Client: My target is the SH2 domain of the Src transforming protein from Rous sarcoma virus, and I have an antibody Fv to start from.
Target sequence: WYFGKITRRESERLLLNPENPRGTFLVRESETTKGAYCLSVSDFDNAKGLNVKHYKIRKLDSGGFYITSRTQFSSLQQLVAYYSKHADGLCHRLTNVC
Starting Fv, heavy chain (HC) then light chain (LC): VH: QVQLQQPGSELVRPGASVKLSCKASGYLYEDHAIHWVKQRPGQGLEWIGNIDYGDGETNYNEKFKRKATLTVDTSSNTAYMELSSLTSEDSAVYFCTVMNMIYWGQGTSVTVSS VL: DVVMTQTPLSLPVSLGDQASISCRSSQSLLDSDGYLYLHWYLQKPGQSPKLLIYKGDYRFSGVPDRFSGSGSGTDFTLKISRVEAEDLGVYFCSQSFETPRTFGGGTKLEIK

The two are predicted to dock like this:
Amino acid sequence: WYFGKITRRESERLLLNPENPRGTFLVRESETTKGAYCLSVSDFDNAKGLNVKHYKIRKLDSGGFYITSRTQFSSLQQLVAYYSKHADGLCHRLTNVC
Amino acid sequence: QVQLQQPGSELVRPGASVKLSCKASGYLYEDHAIHWVKQRPGQGLEWIGNIDYGDGETNYNEKFKRKATLTVDTSSNTAYMELSSLTSEDSAVYFCTVMNMIYWGQGTSVTVSS
Amino acid sequence: DVVMTQTPLSLPVSLGDQASISCRSSQSLLDSDGYLYLHWYLQKPGQSPKLLIYKGDYRFSGVPDRFSGSGSGTDFTLKISRVEAEDLGVYFCSQSFETPRTFGGGTKLEIK
């Protein structure tokens, strides 16, 4: 699921696929914040159609990762595992690797 | 893969009604909407309306509110459009389409002849 | 209703030419989410419309890279860099910004 240094626009091109179930995702480097990552997640609804939501993953100097500071993880792998079970403010829980 | 099956053609008399079917198969999101689009020969496309598979909620183009009635049968994954009081203006190809108009059926050609 | 004005109505070309098709909407199709709610379809004779370009400029899966979409708010363009025989047919723009969904009048791409 880690796609490294791809752009937001390239992540959208990969995720805007009607064969992707809701919650198909990838993790990429942030374009705007050095040392941060982005979680990009596919979604669908009748008004907007296929769309992609982007969530910044921040890294603490102490080594933790989080999307919201109340829920922190020691690794990206633990973050992905958590959000695969809990939507917890995301548009959908993580389902398929892109 | 999403597939939409529509009958190829219908020949009907003026003043009658016709009920067109659209059977969906393959992966679809829960509570998705089915859209219907009219295309007359040599003319553009017109959106008729949609219906939500989950709750049966409908939205109609005002132009078609008195012409078309949309229903669904969730147990068979089949949507229906009934066209009433048919005239020659209703002779057209009628498409069903899903996934916010990404996947289209092949269309049903309706011919209203006297 | 959002009026979609599409030009030209007919576009005769030679194979290998660049083609450019214009679509104008009566109001902005740019949503607060940053997407342009404008789509491009190709309809070949006897077939249903097939999606080419989604939300302004996202090429749909399986669509050749010679197709590109561009636009701003109310003015949109579909370009074909090198026309091939399989590209012939009628092109439609469509808006999904508001109900009723509306379409441009179509552009027939045909060989000279």
């Amino acid at each position: 699921w880690y796609f490294g240094k791809i752009t937001r626009r390239e992540s959208e091109r990969l995720l805007l696929n009607p064969e992707n179930p809701r919650g198909t995702f990838l993790v990429r480097e942030s374009e705007t914040t050095k040392g941060a990552y982005c979680l990009s997640v596919s979604d669908f609804d009748n008004a907007k159609g296929l769309n992609v939501k982007h969530y910044k993953i921040r890294k603490l100097d102490s080594g933790g990762f989080y999307i919201t500071s109340r829920t922190q993880f020691s690794s990206l792998q633990q973050l992905v595992a958590y959000y695969s079970k809990h939507a917890d403010g995301l548009c959908h829980r993580l389902t398929n690797v892109c | 893969q999403v597939q939409l099956q529509q009958p190829g053609s219908e020949l009907v008399r003026p003043g009658a009604s016709v009920k067109l079917s659209c059977k969906a198969s393959g992966y679809l999101y829960e509570d998705h909407a089915i859209h219907w689009v009219k295309q007359r020969p040599g003319q553009g496309l017109e959106w008729i309306g949609n219906i939500d598979y989950g709750d049966g909620e409908t939205n109609y183009n005002e132009k078609f509110k008195r012409k078309a009635t949309l229903t669904v049968d969730t147990s068979s994954n089949t949507a229906y459009m009934e066209l009433s009081s048919l005239t020659s203006e209703d002779s057209a190809v009628y498409f069903c389409t899903v996934m916010n108009m990404i996947y289209w059926g092949q269309g049903t050609s309706v011919t209203v002849s006297s | 209703d959002v009026v979609m004005t599409q030009t030209p109505l007919s576009l005769p070309v030679s194979l290998g030419d660049q083609a450019s098709i214009s679509c104008r909407s009566s109001q902005s199709l740019l949503d607060s989410d940053g997407y342009l709610y404008l789509h491009w379809y190709l309809q070949k004779p006897g077939q249903s419309p097939k999606l080419l370009i989604y939300k302004g400029d996202y090429r749909f899966s399986g669509v050749p890279d010679r197709f590109s979409g561009s636009g701003s708010g109310t003015d949109f363009t579909l370009k074909i860099s090198r026309v091939e025989a399989e590209d012939l047919g009628v092109y439609f723009c469509s808006q999904s910004f508001e109900t009723p969904r509306t379409f441009g009048g179509g552009t027939k791409l045909e060989i000279k």
What is this target, and where does the Fv sit?

Consultant: SH2 domains recognize phosphotyrosine in partner proteins. Residues are numbered sequentially along each chain shown. The target site combines a helix carrying R8, R9, E12 and R13, a loop from L16 to R22, and a strand region with F44 and N46 to K53. It therefore mixes positive charge, greasy patches and exposed backbone. In the starting model, HC mostly covers the loop, F44 and N46, while LC covers the helix and the strand around L50. Every structure and binding verdict here is computed; no measured affinity backs them.

Client: Take a mutant with three swaps: HC A33Y in CDR-H1, HC M99T in CDR-H3 and LC Y37N in CDR-L1.

Consultant: HC A33 makes a backbone H-bond to target N46 and rests against it. HC M99 covers target P18 and F44, and LC Y37 lies on target K48. The mutant is predicted to weaken binding greatly, so the starting design remains the best design so far. The model finds no trustworthy placement, so there are no new contacts to read. One likely factor is threonine, smaller and more polar than methionine, facing a greasy patch.

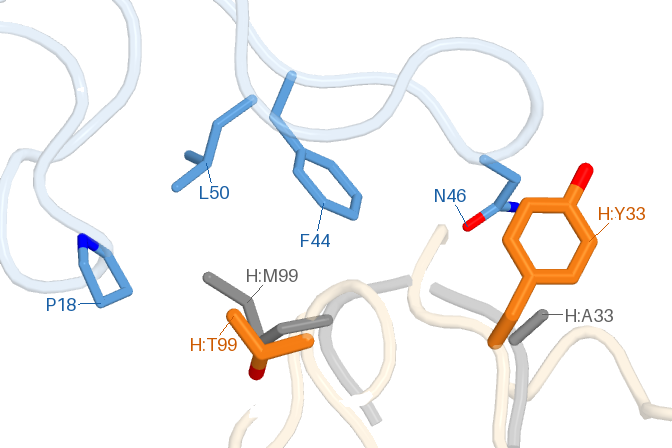
HC A33Y and M99T near target P18, F44, N46 and L50, with old side chains gray, new ones orange and target residues blue; the mutant is laid onto the earlier pose. The close-ups each come from a single predicted structure, whose polar contacts are dashed; the discussion ignores those that don't recur across predictions.

Client: What about LC Y54W in the framework, F60V in CDR-L2 and R101F in CDR-L3?

Consultant: LC Y54 packs against target L50 and its side chain H-bonds to that residue's backbone. LC F60 covers target P18, and the side chain of LC R101 H-bonds to the backbone of N46. Together the swaps are predicted to destabilize the complex by a wide margin, and none is kept. The binding pose is again unreliable. Phenylalanine cannot replace arginine's H-bond at LC 101, which may contribute, but the three effects can't be separated.

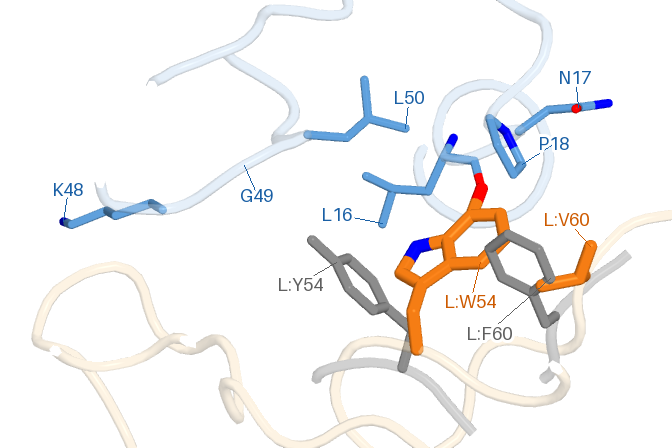
LC Y54W and F60V, with target L16, N17, P18, K48, G49 and L50.

Client: Next, two neighbors in CDR-H3: HC M99T and N100Y.

Consultant: HC M99 sits on target P18 and F44, and HC N100 lies against F44 and G49. Binding is predicted to diminish sharply, leaving the starting design in place. No dependable pose emerges here either. The loss of greasy surface at HC 99 is a plausible cause, though the much bulkier tyrosine at HC 100 could matter just as much.

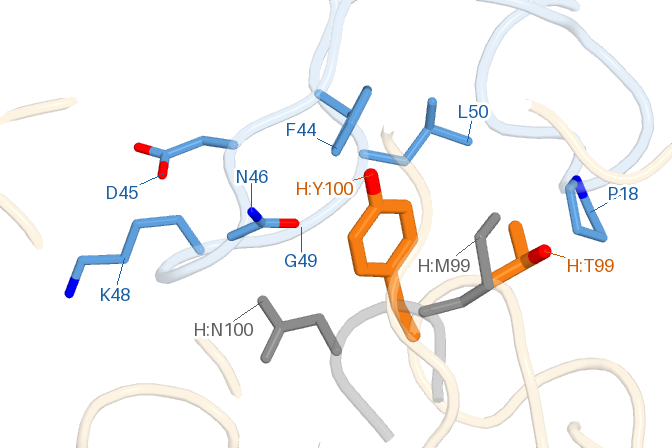
HC N100Y and M99T, with target P18, F44 to N46 and K48 to L50.

Client: And HC Y27V in CDR-H1 with HC N100P in CDR-H3?

Consultant: HC Y27 has only a marginal contact with target P21, while N100 packs against F44 and G49. This mutant is predicted to weaken binding, so both swaps are dropped. V27 has no lasting contact, yet P100 keeps both of its neighbors. HC D31 even gains a salt bridge with target R22, and LC R101 an H-bond to the backbone of A47. The contacts don't explain the loss.

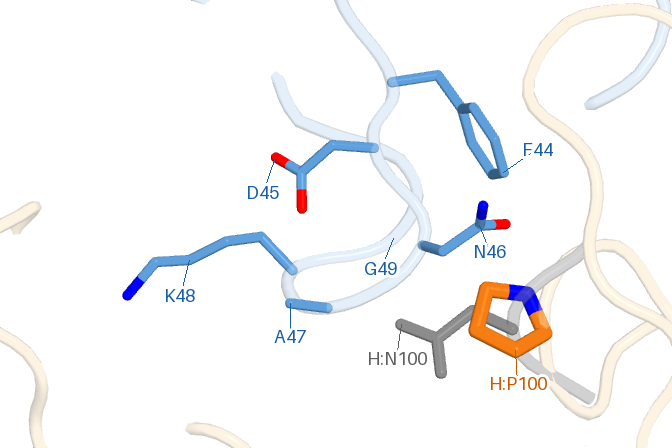
HC N100P beside target F44 to G49.

Client: Now HC H32A in CDR-H1 together with LC Y35W in CDR-L1.

Consultant: HC H32 just grazes target N46. LC Y35 packs on E12 and N51, and its side chain H-bonds to E12 and to the backbone of V52. The pair is predicted to boost binding, and both swaps carry forward into a new best design so far. A32 now rests on target F44. W35 gives up the H-bonds but covers E12, L16 and V52, while HC L28 gains contact with E19, N20 and P21. Wider greasy contact probably helps, though the pair can't be split.

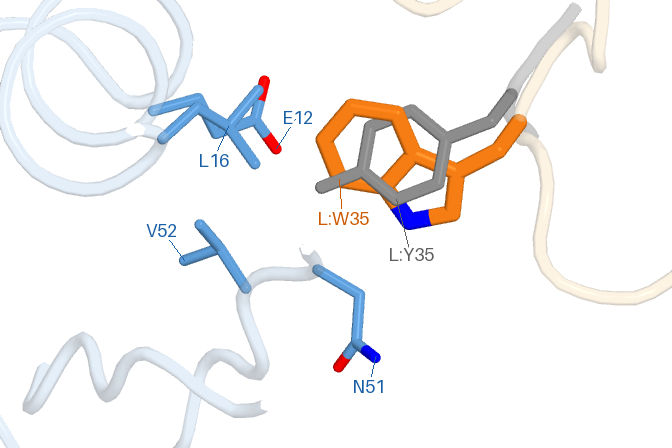
LC Y35W, with target E12, L16, N51 and V52.

Client: On that design, try two CDR-L2 swaps: LC D57E and Y58R.

Consultant: LC D57 forms a salt bridge with target R9. LC Y58 H-bonds to E12 and packs among E12, R13 and L16. The mutant is predicted to destabilize the complex severely, and the best design so far is unchanged. Its pose can't be trusted. A likely reason is charge: R58 brings a positive side chain close to target R9 and R13.

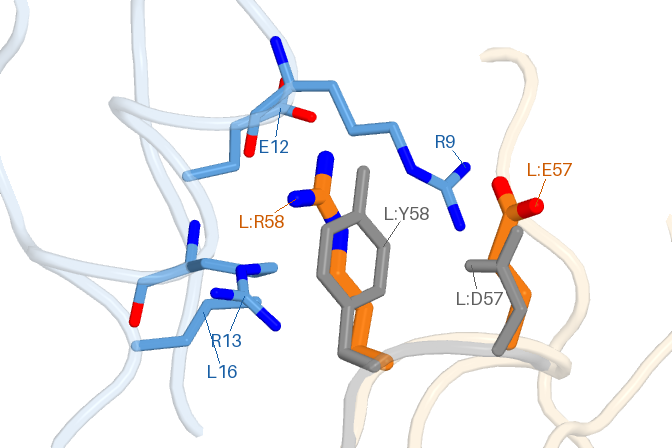
LC Y58R and D57E near target R9, E12, R13 and L16, with the mutant laid onto the earlier pose.

Client: How does HC N100T with LC F60Y do?

Consultant: HC N100 touches target F44 and G49, and LC F60 covers P18. The prediction is weaker binding, so neither swap stays. T100 keeps its contacts and adds N46, Y60 still covers P18, and HC M99 gains F44. Against that, HC L28 loses N20 and P21. That thinner CDR-H1 contact may matter, but the local picture gives no clear reason.

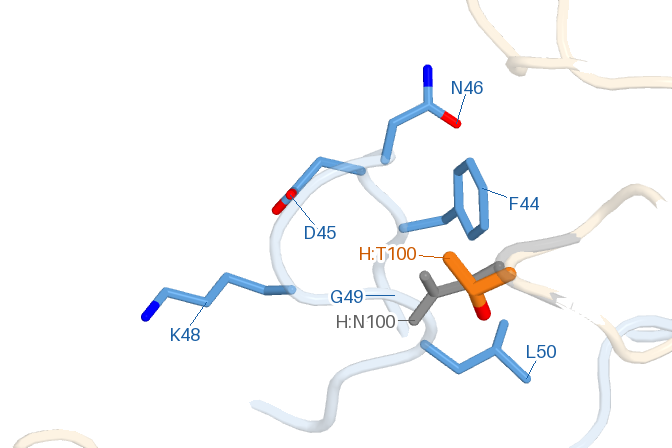
HC N100T, with target F44 to N46 and K48 to L50.

Client: Then HC A32G, HC I102L and LC Y54L.

Consultant: HC A32 packs on target F44, HC I102 on L50, and LC Y54 both packs on L50 and H-bonds to its backbone. This mutant is predicted to diminish binding greatly, and the design carried forward stays as it was. G32 has only a faint contact with F44 and N46. L102 holds L50 and adds P18, while L54 shifts to L16. HC D52 gains an H-bond to N46, but HC L28 loses N20 and P21, and Y29 loses P21. The reduced greasy contact in CDR-H1 is a plausible cause, not an isolated one.

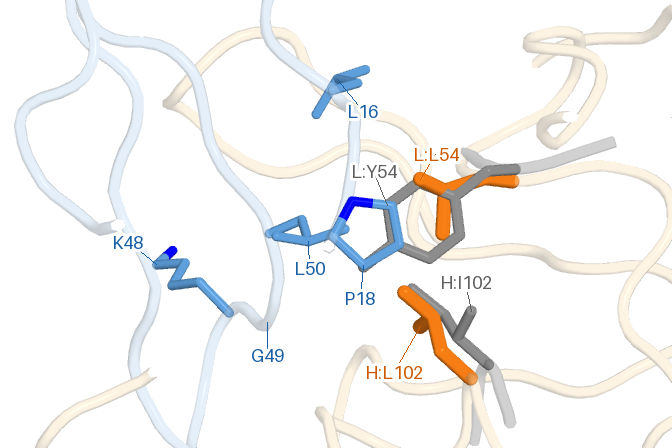
LC Y54L and HC I102L around target L16, P18 and K48 to L50.

Client: What if LC Y54L comes with LC Y58H instead?

Consultant: LC Y54 has its packing and H-bond at target L50; LC Y58 H-bonds to E12 and packs on E12, R13 and L16. Predicted binding is essentially unchanged, which isn't enough to replace the best design so far. L54 packs on L16 and L50 without the H-bond. H58 keeps its H-bond to E12 and its packing there and on L16. HC M99 gains F44 and LC D57 a backbone H-bond to R9, while HC L28 loses N20 and Y29 loses L50. Histidine probably works because it is still an aromatic ring that can H-bond.

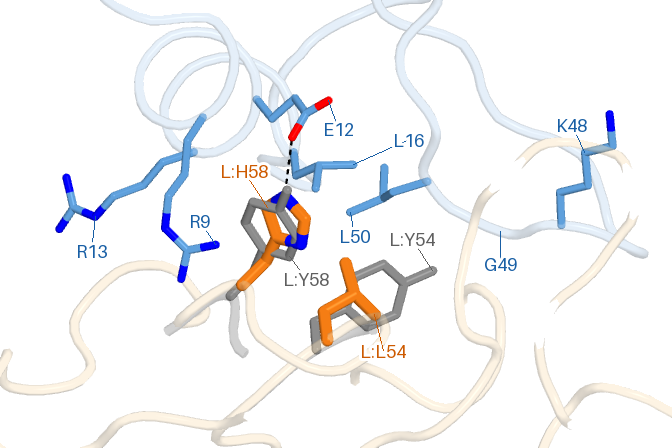
LC Y58H and Y54L, with target R9, E12, R13, L16 and K48 to L50.

Client: Let's look at LC W35F with LC K55E.

Consultant: LC W35 covers target E12, L16 and V52. LC K55, in CDR-L2, reaches the backbone of K48 and L50 with side-chain H-bonds. The mutant is predicted to weaken binding drastically, so W35 and K55 both remain. The model gives no reliable placement. Reversing the charge at LC 55 probably disrupts those H-bonds, although the smaller ring at LC 35 could share the blame.

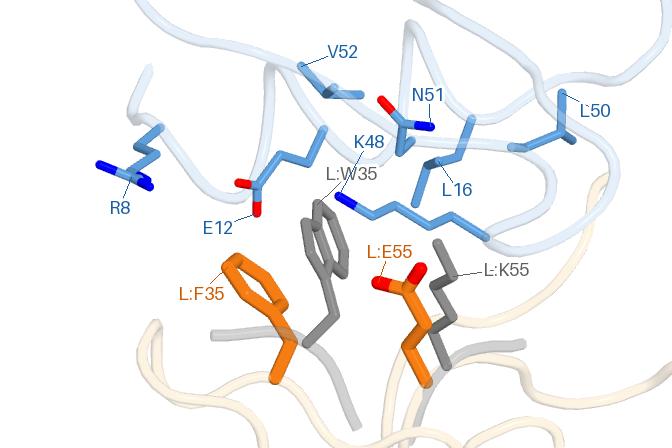
LC K55E and W35F near target R8, E12, L16, K48 and L50 to V52, with the mutant laid onto the earlier pose.

Client: And three in a row in CDR-L2: LC Y58R, R59K and F60M?

Consultant: LC Y58 holds target E12, R13 and L16, R59 has no lasting contact, and F60 covers P18. The complex is predicted to be strongly destabilized, and the three swaps are set aside. Once more the pose is too uncertain to interpret. Positive charge at LC 58, near target R9 and R13, is again the likeliest problem, but it is not tested alone.

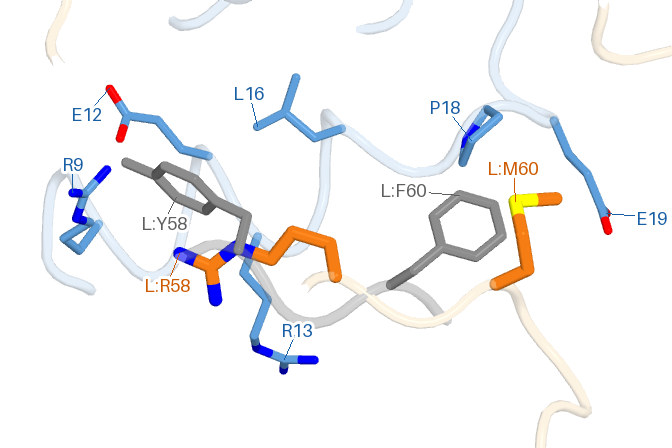
LC Y58R and F60M, with target R9, E12, R13, L16, P18 and E19.

Client: Suppose LC W35Y restores the original tyrosine while HC M99L changes CDR-H3.

Consultant: LC W35 packs on target E12, L16 and V52; HC M99 rests on P18. The mutant is predicted to bind about as well as its parent, so it isn't adopted. Y35 recovers its H-bonds to E12 and the V52 backbone, and packs on E12 and N51. L99 moves to F44, and HC D52 gains an H-bond to N46. In exchange, HC A33 loses its packing on N46, and LC R101 its H-bond there. Gains and losses seem to offset each other.

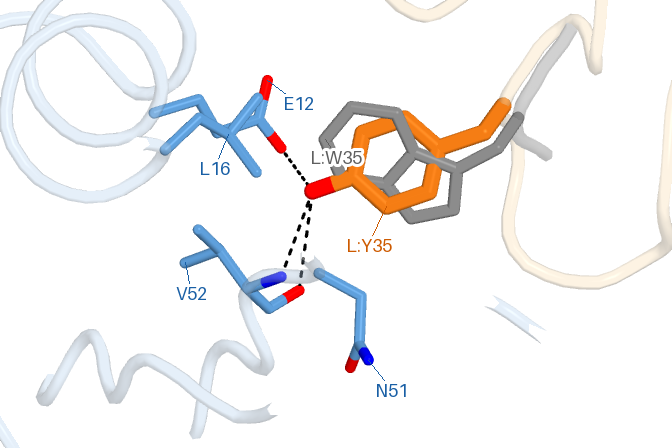
LC W35Y, with target E12, L16, N51 and V52.

Client: Back to CDR-H1, with HC L28N and Y29F.

Consultant: HC L28 covers target E19, N20 and P21. HC Y29 packs on P21, R22, F44 and L50, and its side chain H-bonds to the backbone of N20. This pair is predicted to diminish binding, so L28 and Y29 stay. Neither new residue keeps a steady contact. HC D31 also loses its salt bridge with R22 and A32 its packing on F44, though M99 gains F44. Polar asparagine likely suits this greasy contact less well than leucine, and phenylalanine lacks tyrosine's hydroxyl.

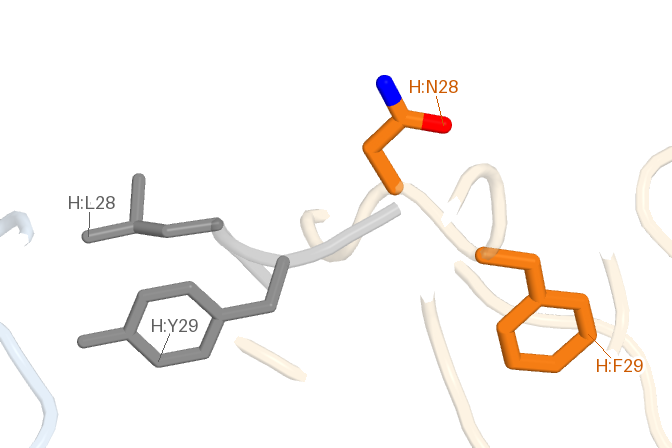
HC Y29F and L28N, with the old binder laid onto the new pose and no target residue close enough to be drawn.

Client: Does HC A33N with HC D52E change anything?

Consultant: HC A33 makes its backbone H-bond to target N46 and packs there; D52, in CDR-H2, only brushes N46. The mutant is predicted to weaken binding and is not carried forward. Both positions keep their old contacts, and HC I102 gains P18. Elsewhere, HC L28 loses N20 and P21, and A32 loses F44. The larger side chain at HC 33 may disturb CDR-H1, but that is a guess.

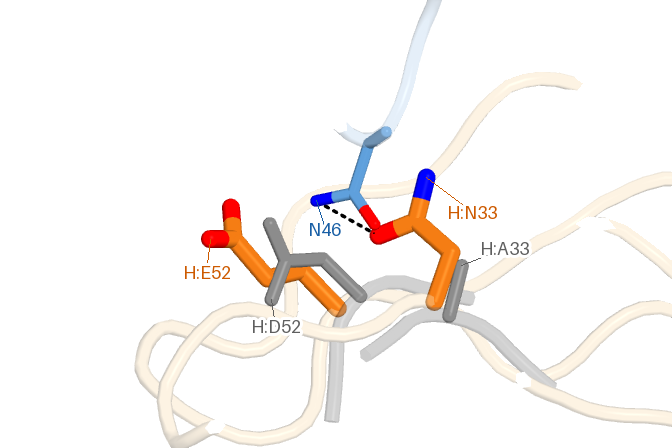
HC A33N and D52E beside target N46.

Client: Now HC Y29F with HC M99R.

Consultant: HC Y29 H-bonds to the backbone of target N20 and packs on P21, R22, F44 and L50, while M99 sits on P18. The complex is predicted to be far less stable, and the best design so far holds. F29 has no lasting contact, and HC L28 loses E19, N20 and P21. R99 does H-bond to the P18 backbone and pack on F44, and I102 gains P18. Those gains probably can't offset the emptied CDR-H1 contact.

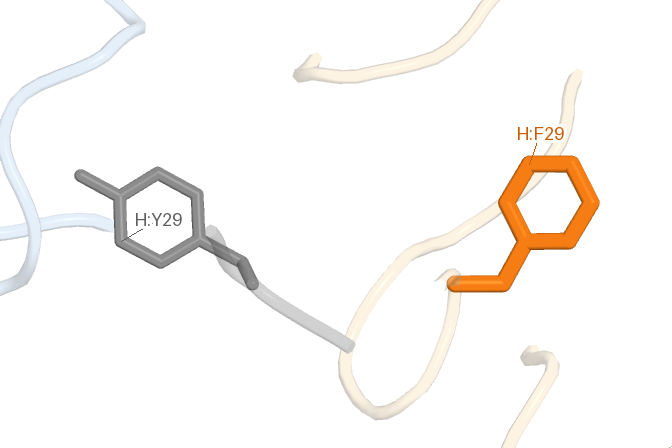
HC Y29F, with the old binder laid onto the new pose and no target residue close enough to be drawn.

Client: Here is a triple: HC M99L, LC S32D in CDR-L1 and LC D57S in CDR-L2.

Consultant: HC M99 rests on target P18, LC S32 has no steady contact, and LC D57 forms a salt bridge with R9. The triple is predicted to strengthen binding, and all three swaps join the best design so far. L99 packs on F44. D32 itself touches nothing steadily, but neighboring LC D33 gains a salt bridge with K53. S57 H-bonds to R9 through both backbone and side chain, and LC Y58 adds packing on R9. HC Y29 loses P21 and A33 its packing on N46. The new acid-base pair with K53 may help, but no single swap earns the credit.

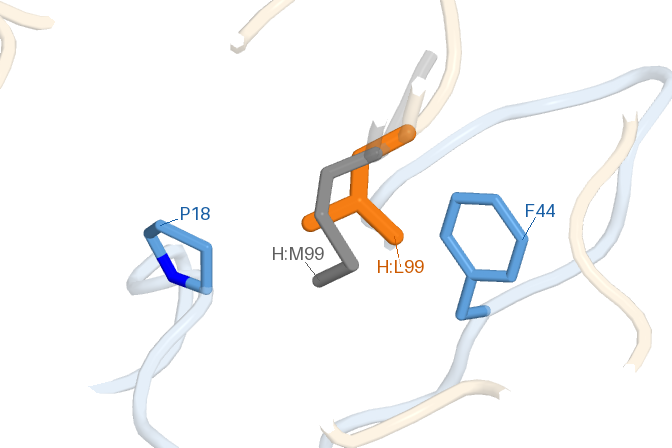
HC M99L, with target P18 and F44.

Client: On top of that, HC L28I and A33Y?

Consultant: HC L28 packs on target E19 and P21, and A33 makes its backbone H-bond to N46. The pair is predicted to diminish binding, so it is left out. I28 loses steady contact, while Y33 keeps the H-bond and packs on N46. The lost contact at HC 28 is the likelier reason, since Y33 only gains on paper.

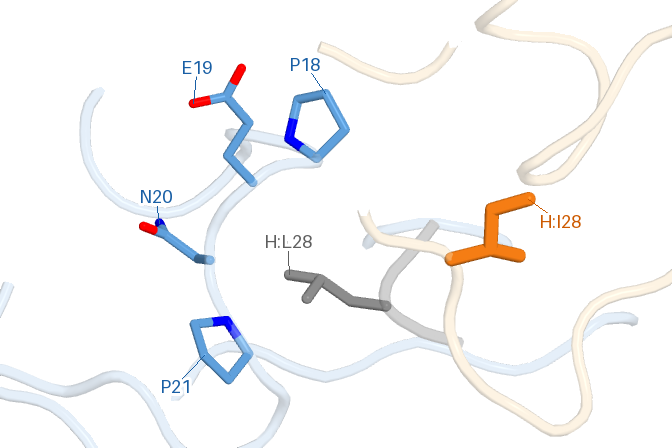
HC L28I near target P18 to P21.

Client: And HC D31E, HC L99M and LC Y54F?

Consultant: HC D31 has a salt bridge with target R22 and a backbone H-bond to N46. HC L99 packs on F44, and LC Y54 packs on L50 and H-bonds to its backbone. Together the swaps are predicted to destabilize the complex greatly, and all three are rejected. E31 keeps the salt bridge but loses the H-bond, M99 returns to P18, and F54 packs on L16 and L50 without its H-bond. Two lost H-bonds may contribute, though LC Y54L shows that losing the one at LC 54 can be tolerated.

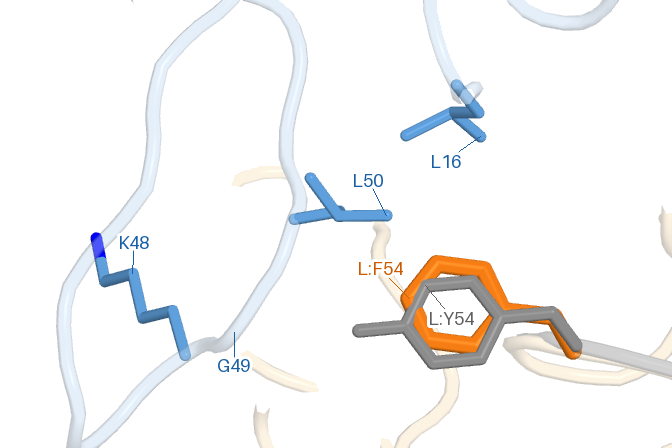
LC Y54F, with target L16 and K48 to L50.

Client: So which design comes out on top?

Consultant: The one carrying HC H32A and M99L with LC S32D, Y35W and D57S. It is predicted to bind far more strongly than the starting Fv.
Final Fv: VH: QVQLQQPGSELVRPGASVKLSCKASGYLYEDAAIHWVKQRPGQGLEWIGNIDYGDGETNYNEKFKRKATLTVDTSSNTAYMELSSLTSEDSAVYFCTVLNMIYWGQGTSVTVSS VL: DVVMTQTPLSLPVSLGDQASISCRSSQSLLDDDGWLYLHWYLQKPGQSPKLLIYKGSYRFSGVPDRFSGSGSGTDFTLKISRVEAEDLGVYFCSQSFETPRTFGGGTKLEIK

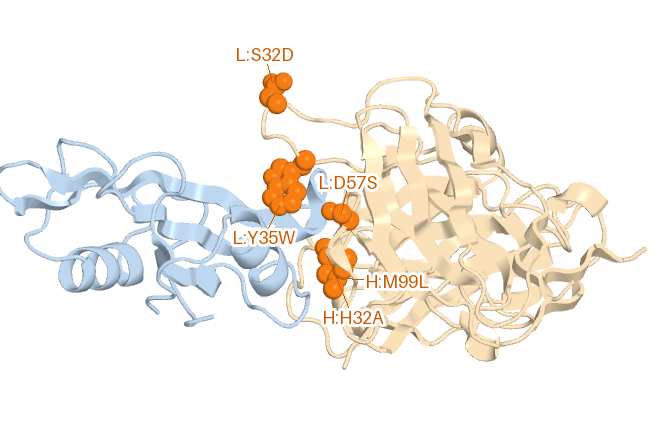
The whole final complex, target pale blue and binder pale orange, with the side chains that differ from the start as orange spheres.

Client: What does this target want from a binder?

Consultant: In CDR-H1, the predictions favor leucine at HC 28 against target E19 and P21, and tyrosine at HC 29, which reaches the N20 backbone and packs on F44 and L50. They also favor aspartate at HC 31, facing R22 and N46, and small alanines at HC 32 and 33. Replacements at HC 28, 29 and 33 all come out worse, though always in combination.

In CDR-H3, a greasy residue suits HC 99, near P18 and F44. Threonine and arginine there appear only in mutants with large predicted losses. Leucine is in the final design, but its edge over methionine is unproven. Keep HC N100: proline, threonine and tyrosine all accompany losses that the contacts don't fully explain.

On LC, position 35 favors a large aromatic against E12 and V52, with tryptophan and tyrosine about equal. Tyrosine is the safest choice at LC 54, although leucine is tolerated once. At LC 55, lysine reaches the K48 and L50 backbone, and at LC 101 arginine reaches that of N46; the single replacement tried at each accompanies a large loss. LC 57 accepts aspartate or serine facing R9. LC 58 wants a ring that can H-bond to E12, so tyrosine or histidine, and LC 60 is best left as phenylalanine on P18.

Above all, avoid adding positive charge at LC 58 beside R9 and R13, polar swaps at HC 28 or 99, and bulk at HC 33. Most swaps were tested together, so treat these as predicted preferences, not settled rules.